# Antibody variants against the N-terminal domain of an FKBP-type isomerase

The target was the domain amino terminal to FKBP-type peptidyl-prolyl isomerase, from Candidatus Pelagibacterales.

Target sequence: MKKYILIILSFLIYPFCSVAETKEQKQLVNCTGIYYAYSMIPQGQLELDKIVHSIAAKKFLNSHLLKTGLNEDKLNKDLLAIVDELYGQPYDGDKVKKCDDFIYKTISNSKEEILKIVNSGVY

Starting antibody Fv, numbered sequentially along each chain: VH: EVQLVQSGAEVKKPGSSVKVSCKASGGTSVDLGYSWVRQAPGQGLEWMGGIDPIFRSINYAQKFQGRVTITADESTSTAYMELSSLRSEDTAVYYCARSYKLGGKISSSWGQGTLVTVSS VL: NFMLTQPHSVSESPGKTVTISCTRSSGNIGNSFVYWYQQRPGSAPTTVIYRDDIRPSGVPDRFSGSIDSSSNSASLTISGLKTEDEADYYCQSSDSSHKIGVFGGGTKLTVL

The two are predicted to dock like this:
Amino acid sequence: MKKYILIILSFLIYPFCSVAETKEQKQLVNCTGIYYAYSMIPQGQLELDKIVHSIAAKKFLNSHLLKTGLNEDKLNKDLLAIVDELYGQPYDGDKVKKCDDFIYKTISNSKEEILKIVNSGVY
Amino acid sequence: EVQLVQSGAEVKKPGSSVKVSCKASGGTSVDLGYSWVRQAPGQGLEWMGGIDPIFRSINYAQKFQGRVTITADESTSTAYMELSSLRSEDTAVYYCARSYKLGGKISSSWGQGTLVTVSS
Amino acid sequence: NFMLTQPHSVSESPGKTVTISCTRSSGNIGNSFVYWYQQRPGSAPTTVIYRDDIRPSGVPDRFSGSIDSSSNSASLTISGLKTEDEADYYCQSSDSSHKIGVFGGGTKLTVL
Repeated sequence: MKKYILIILSFLIYPFCSVAETKEQKQLVNCTGIYYAYSMIPQGQLELDKIVHSIAAKKFLNSHLLKTGLNEDKLNKDLLAIVDELYGQPYDGDKVKKCDDFIYKTISNSKEEILKIVNSGVY
Repeated sequence: EVQLVQSGAEVKKPGSSVKVSCKASGGTSVDLGYSWVRQAPGQGLEWMGGIDPIFRSINYAQKFQGRVTITADESTSTAYMELSSLRSEDTAVYYCARSYKLGGKISSSWGQGTLVTVSS
Repeated sequence: NFMLTQPHSVSESPGKTVTISCTRSSGNIGNSFVYWYQQRPGSAPTTVIYRDDIRPSGVPDRFSGSIDSSSNSASLTISGLKTEDEADYYCQSSDSSHKIGVFGGGTKLTVL
């Protein structure tokens, strides 16, 4: 009985020691960074609804990624690197559309949750 | 090039508070963050705290938690650091530092330093 | 809490290359950004490396930063040393999950 439990625990430990991000996780982190960069564009240089969507999407994705067990410091470091690259560049609606399509397919109810954040008026 | 100008030197009594200002001036830039750093006489650099405008967070070193308040006023391009309940060991030069993007390049500037002397 | 350990002093001849190490006592150094600062006597510090390996505007390309996760350390490398490089050098790393910023003790670089 105990020996079989230890084998199961050993198997569970190996997945937790993996440092490899999935292709899917890398894409979600990249999209989060894009939304962060666009959320910082001043009102008057970008339509308010696009800014608010970027704020809502980044808030949702940041919370989602932390729940998947990503280290918060590593996530913040990766996001800042993406923001540094994009900051000061113009809004790219094609990048946002690709990210929207990806997160809506990848994370169940993500569209609804992002709309709840938009409609809450709290950003 | 962005320049940081800090408020002048201060002499304070133990138990009082000090508020140091750090005004940014110069060309148009994209703010990447502020830090407050101090240096006691003959000592190394010590991080006090900073503002990250990207994550909209204010962070303090644990040593100063509850005694330090860091704020920024975007309309005047000025950051502030207030340290309360001053002790003689708070005698130091206080620096602000700012990282920013200008012309697509990362730049950093440091203020000239503000000497705060705490003595009775 | 963690500490950053730097050598107290290093020296090297003009034209040579020096490497200053910055070893983190706990936590993965690769999970936070590392910064390097130069301070000449009587002067305010300047930033020579931003976020691991970026040179701010005006910093010569003979300055470089790197991270080594296997030794849990960062390095500042200065090639083609000049007498003007003689200064104190500090590394800094932070752990935003724990809201801690930490400086190393500093390294005095002497250019002989």

Every structure and outcome below was computed, and none was measured in an experiment.

## 1. Light-chain R51Y

Light-chain R51, in CDR-L2, lay against target L80 and formed a salt bridge with D84. Replacing it with tyrosine lowered predicted affinity, so the starting design remained the parent sequence. The mutant could not be placed reliably on the target, but losing the positive charge opposite D84 was a plausible cause.

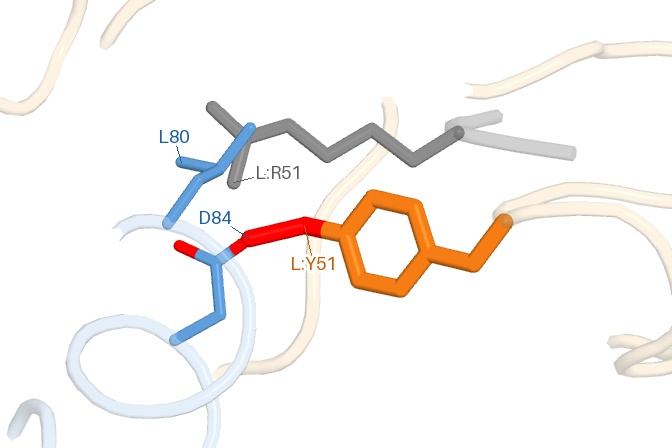
Light-chain R51Y beside target L80 and D84, with the old side chain in gray, the new one in orange and target residues in blue. Throughout, dashed lines are the polar contacts of just the one model drawn; some don't hold up in repeat predictions, and the text doesn't count them.

## 2. Heavy-chain P53R with light-chain H98F and G101K

Heavy-chain P53 only grazed target M40, while light-chain H98 and G101, in CDR-L3, made no lasting contact. Predicted affinity was higher with the three mutations, and this mutant became the parent sequence.

Light-chain F98 now rested on target N76, K77 and L80, whereas light-chain K101 found no steady partner and heavy-chain R53 just brushed Y87. Nearby, heavy-chain I54 shifted from target L80 and V83 to D84 and Y87, heavy-chain R56 gained a hydrogen bond to the M40 backbone, and heavy-chain F55 left Y36. A nonpolar ring covering the target helix probably helped, though this mutant alone could not apportion the credit.

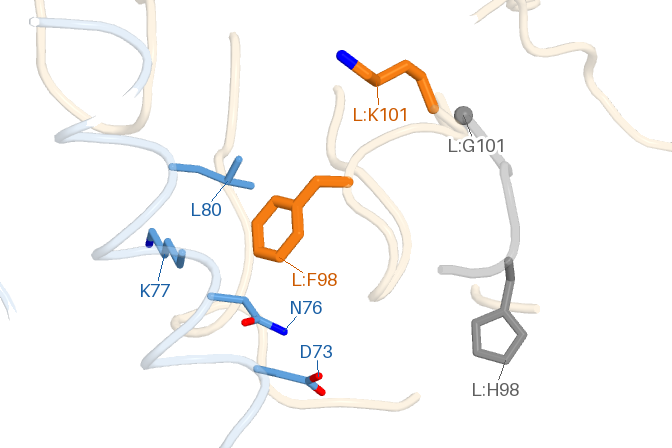
Light-chain H98F and G101K near target D73, N76, K77 and L80, with the old binder overlaid on the new pose.

## 3. Heavy-chain I54F with light-chain F33Y and D52G

Heavy-chain I54 touched target M40, D84 and Y87. Light-chain F33 lay on K77 and A81, and light-chain D52 formed a salt bridge with K77. The mutant had far lower predicted affinity and was set aside. No dependable pose emerged, so the lost charge pair and crowding by the larger side chains both remained possible explanations.

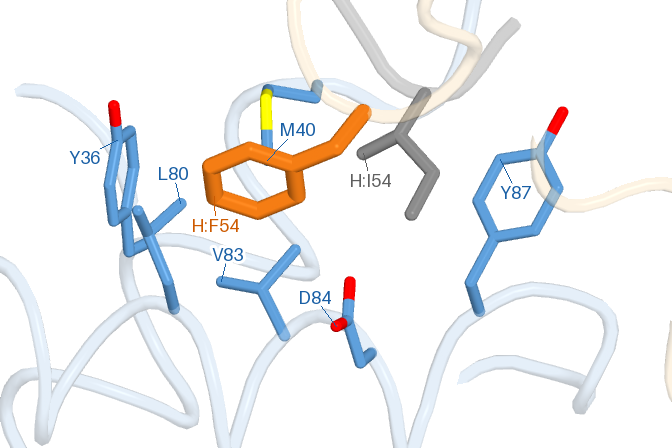
Heavy-chain I54F overlaid on the parent pose, among target Y36, M40, L80, V83, D84 and Y87.

## 4. Heavy-chain I54V and K101T with light-chain F98V

Heavy-chain K101, in CDR-H3, hydrogen-bonded to the backbone of target D84, E85 and Y87. Heavy-chain I54 contacted M40, D84 and Y87, and light-chain F98 covered N76, K77 and L80. Predicted affinity fell sharply, and the parent sequence was kept. The new contacts were uncertain. All three side chains became shorter and may have fallen short of their partners.

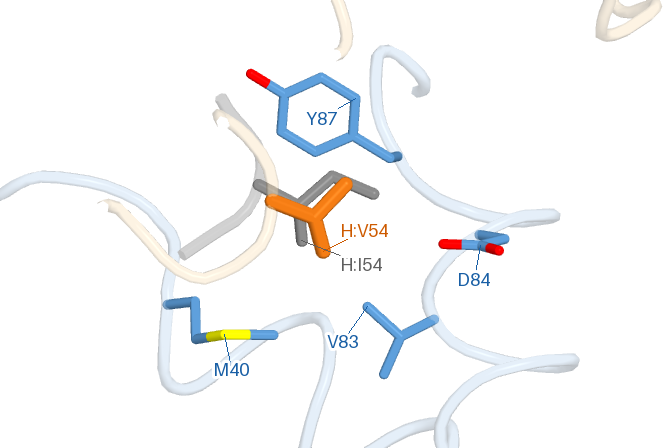
Heavy-chain I54V overlaid on the parent pose, with target M40, V83, D84 and Y87.

## 5. Heavy-chain K101I

This mutation changed only the lysine that bonded to the target backbone at D84, E85 and Y87. The result was a much lower predicted affinity, and the mutant was dropped. Its binding geometry was unresolved. A lysine's charged tip suits the carbonyl oxygens exposed at the end of a helix, and isoleucine presumably failed because its side chain cannot donate hydrogen bonds.

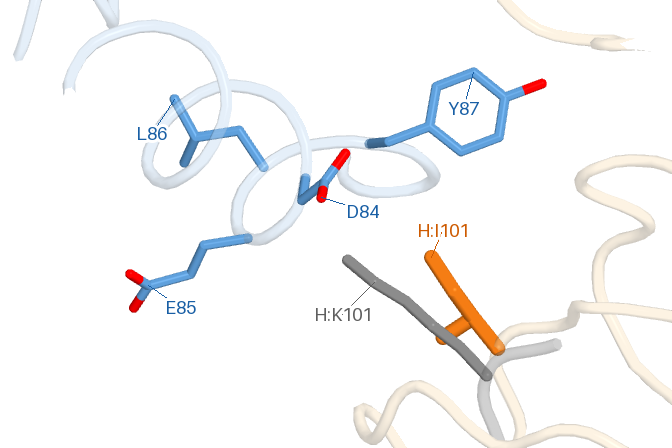
Heavy-chain K101I placed on the parent pose, next to target D84, E85, L86 and Y87.

## 6. Light-chain F98S

Light-chain F98 sat against target N76, K77 and L80. With serine there, predicted affinity was lower, so phenylalanine stayed. S98 made no persistent contact, heavy-chain I54 lost its packing on target D84 and Y87, and light-chain N31 came away from D73. This single change suggested that the large ring had contributed to the gain in mutant 2, perhaps also by steadying other loops on the target.

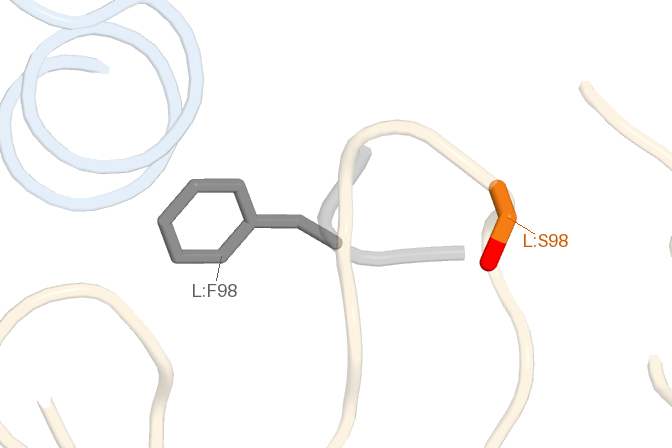
Light-chain F98S, with the old binder overlaid on the new pose and no target residue near enough to draw.

## 7. Light-chain D52N

Light-chain D52, in CDR-L2, paired with the positive charge of target K77. Asparagine gave far lower predicted affinity and was not kept. The complex could not be modelled with confidence. Because asparagine is nearly the same size as aspartate but neutral, the loss pointed to the importance of the charge.

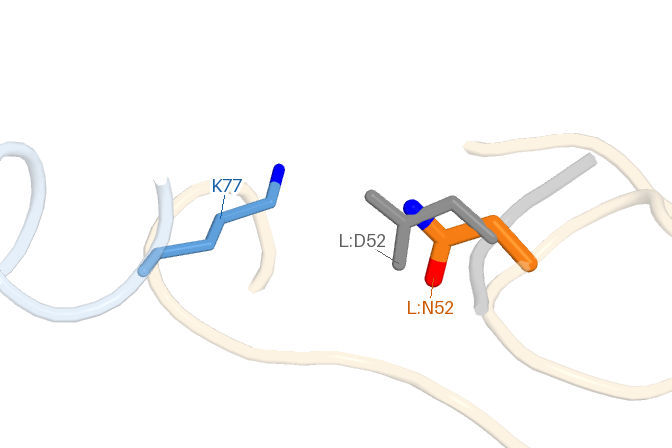
Light-chain D52N beside target K77.

## 8. Heavy-chain R53K with light-chain R51L and S96R

Light-chain R51 formed a salt bridge with target D84, while heavy-chain R53 and light-chain S96 only skimmed Y87 and D73, respectively. Together the mutations left predicted affinity far lower, and none was carried forward. There was no trustworthy pose to inspect. Removing R51 was a likely contributor, given mutant 1, but the other changes could also have mattered.

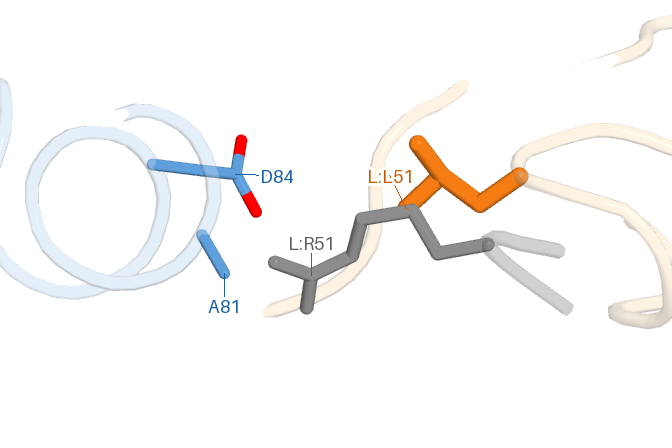
Light-chain R51L with target A81 and D84.

## 9. Heavy-chain K101Y

Tyrosine replaced the heavy-chain lysine that reached the backbone of target D84, E85 and Y87. Predicted affinity dropped far below that of the parent sequence, which was retained. The mutant's placement was uncertain. Tyrosine can donate a hydrogen bond, but its rigid, neutral side chain was apparently no substitute for a flexible, charged one.

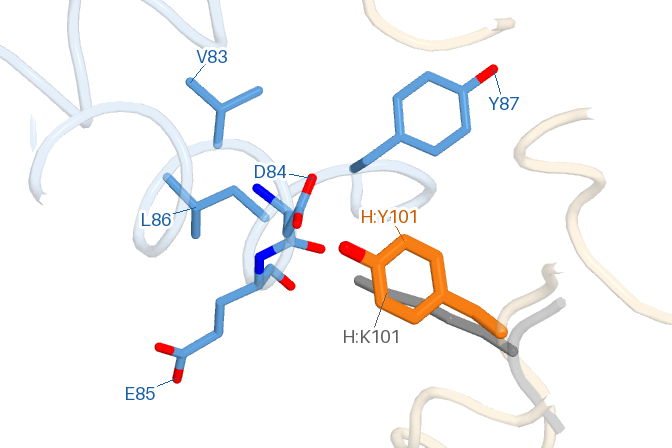
Heavy-chain K101Y overlaid on the parent pose, near target V83, D84, E85, L86 and Y87.

## 10. Heavy-chain V30F with light-chain F33Q and D52E

Heavy-chain V30, in CDR-H1, rested on the target loop at Y87 and G88. Light-chain F33 contacted K77 and A81, and light-chain D52 paired with K77. This combination was much lower in predicted affinity and was discarded. Without a reliable pose, the cause stayed open: phenylalanine may have crowded the loop, glutamine gave up an aromatic surface, and the longer glutamate may have misplaced its charge.

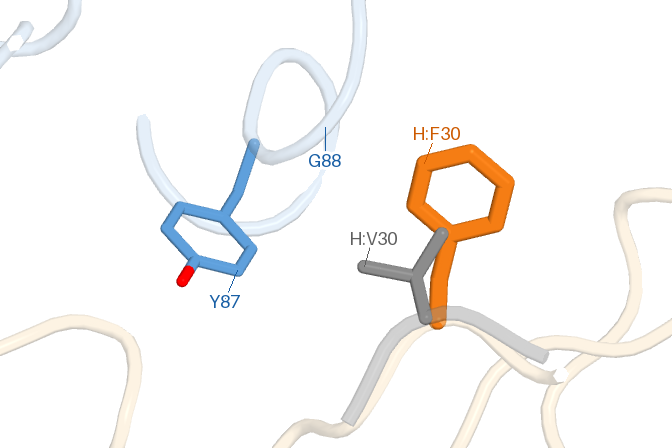
Heavy-chain V30F placed on the parent pose, beside target Y87 and G88.

## 11. Light-chain S32V

Light-chain S32, in CDR-L1, hydrogen-bonded to target K77 through its own backbone. Valine raised predicted affinity and joined the parent sequence. The backbone bond persisted, and heavy-chain I54 lost its contact with target M40, so the contacts did not explain the gain. The branched side chain may have stiffened the loop in a useful shape.

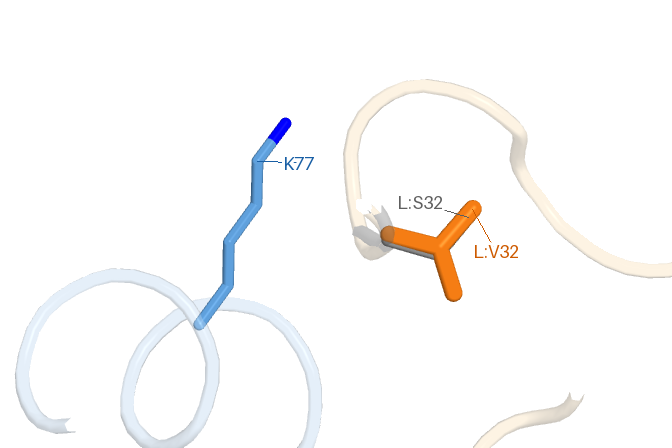
Light-chain S32V next to target K77.

## 12. Heavy-chain R53F

Heavy-chain R53, in CDR-H2, made only glancing contact with target Y87. Predicted affinity was essentially unchanged by phenylalanine, and arginine stayed. F53 touched Y87 just as lightly, while light-chain R51 traded its salt bridge with D84 for a hydrogen bond to the L80 backbone. Neither side chain at position 53 seemed to contribute much directly.

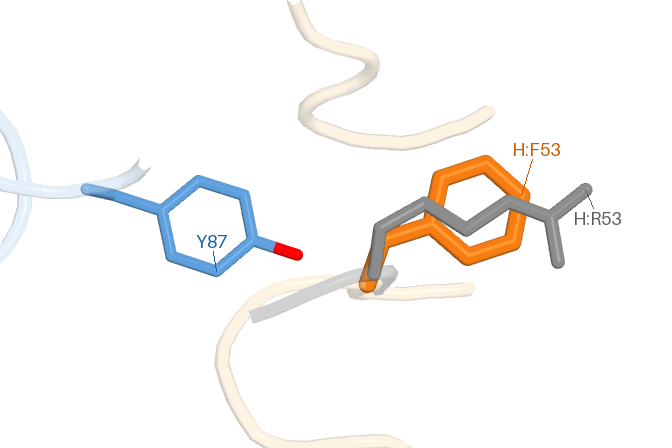
Heavy-chain R53F beside target Y87.

## 13. Heavy-chain V30I and R53D with light-chain Y50R

Heavy-chain V30 lay on target Y87 and G88, heavy-chain R53 brushed Y87, and the light-chain framework residue Y50 grazed D84. Far lower predicted affinity ruled this mutant out. Heavy-chain I30 and D53 kept their predecessors' contacts, and light-chain R50 had no stable partner. Such small differences did not account for so large a loss, although the two changes in charge may have played a part.

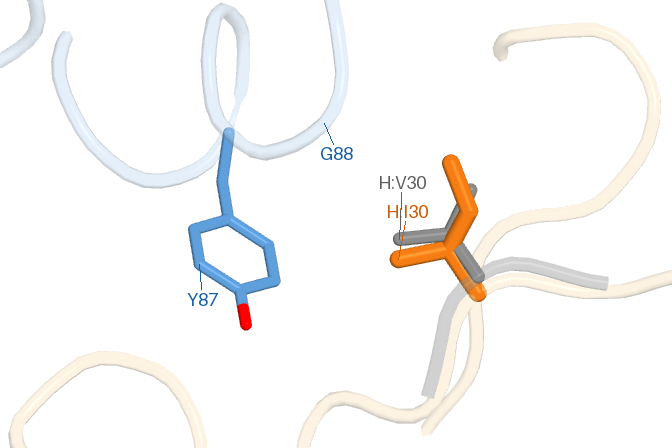
Heavy-chain V30I with target Y87 and G88.

## 14. Light-chain S96D

Light-chain S96, in CDR-L3, was just within reach of target D73. Predicted affinity was lower with aspartate, so the parent sequence stood. D96 put a negative charge close to that of D73, and the repulsion probably outweighed a hydrogen bond gained between light-chain R51 and the target L80 backbone.

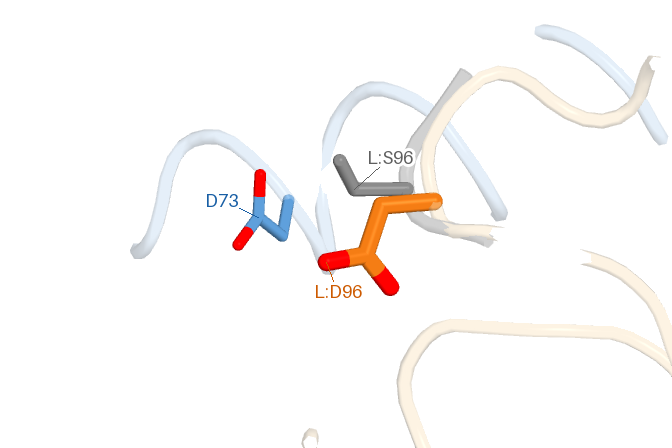
Light-chain S96D beside target D73.

## 15. Heavy-chain F55L

Heavy-chain F55, in CDR-H2, packed against target M40 and L80. The leucine mutant showed higher predicted affinity and became the parent sequence. L55 kept only the L80 contact, but light-chain Y50 settled against target D84 and light-chain R51 hydrogen-bonded to the L80 backbone. A smaller hydrophobic residue may have let the light chain sit more snugly on the helix.

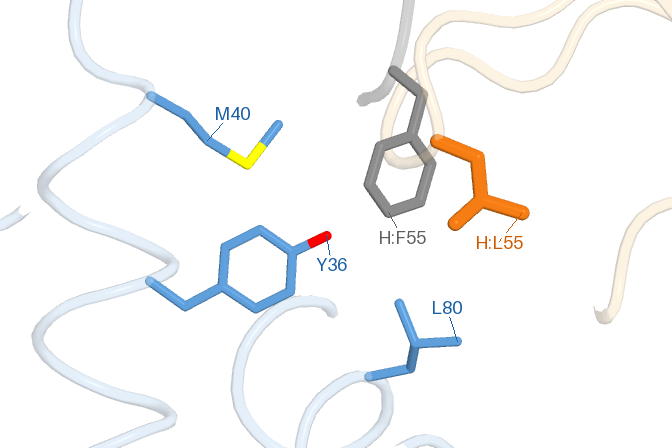
Heavy-chain F55L among target Y36, M40 and L80.

## 16. Light-chain R51Y

In the current parent sequence, light-chain R51 bonded to the target L80 backbone and lay against D84. Tyrosine lowered predicted affinity, as it had in mutant 1, and was rejected. Y51 both touched D84 and hydrogen-bonded to it, but light-chain Y50 lost those same interactions, and heavy-chain L55 lost target L80. The new tyrosine appeared to displace its neighbor rather than add to the interface.

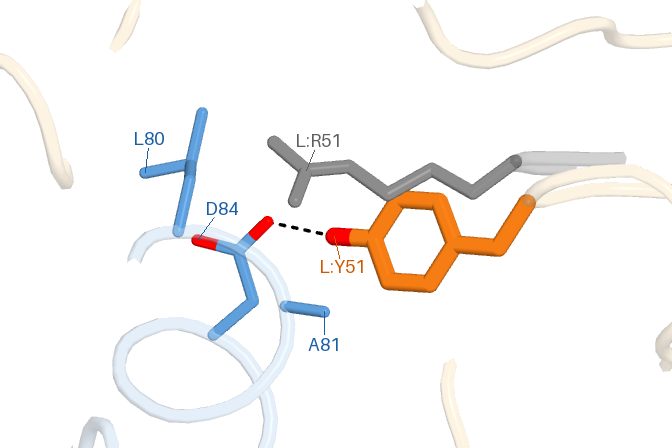
Light-chain R51Y near target L80, A81 and D84.

## The final design

Mutant 15 was the best overall, with a confidently modelled interface and far higher predicted affinity than the start. It carried heavy-chain P53R and F55L, and light-chain S32V, H98F and G101K.

Final sequence: VH: EVQLVQSGAEVKKPGSSVKVSCKASGGTSVDLGYSWVRQAPGQGLEWMGGIDRILRSINYAQKFQGRVTITADESTSTAYMELSSLRSEDTAVYYCARSYKLGGKISSSWGQGTLVTVSS VL: NFMLTQPHSVSESPGKTVTISCTRSSGNIGNVFVYWYQQRPGSAPTTVIYRDDIRPSGVPDRFSGSIDSSSNSASLTISGLKTEDEADYYCQSSDSSFKIKVFGGGTKLTVL

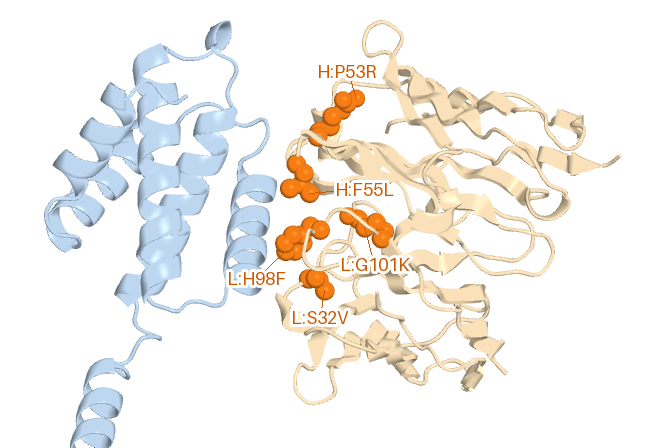
The final complex, with the target in pale blue, the binder in pale orange and side chains that differ from the start as orange spheres.

## What the predictions favored

The modelled interface centered on the target helix bearing K77, L80 and D84, and on the following loop at Y87. The predictions favored three charged anchors: light-chain D52 opposite K77, light-chain R51 beside L80 and D84, and heavy-chain K101 against the backbone at the helix end. Every neutral replacement tested alone at these positions lowered predicted affinity.

Around them, the preferred packing came from light-chain F33 and F98 on the helix, and from medium-sized aliphatic residues: heavy-chain V30, L32 and I54 at Y87, and heavy-chain L55 at L80. Of these, only F98 and L55 were supported by single mutations. Valine was favored over serine at light-chain 32, while heavy-chain 53 accepted arginine or phenylalanine.

The predictions argued against neutralizing the anchors, shrinking light-chain F98, or placing an acidic side chain beside target D73.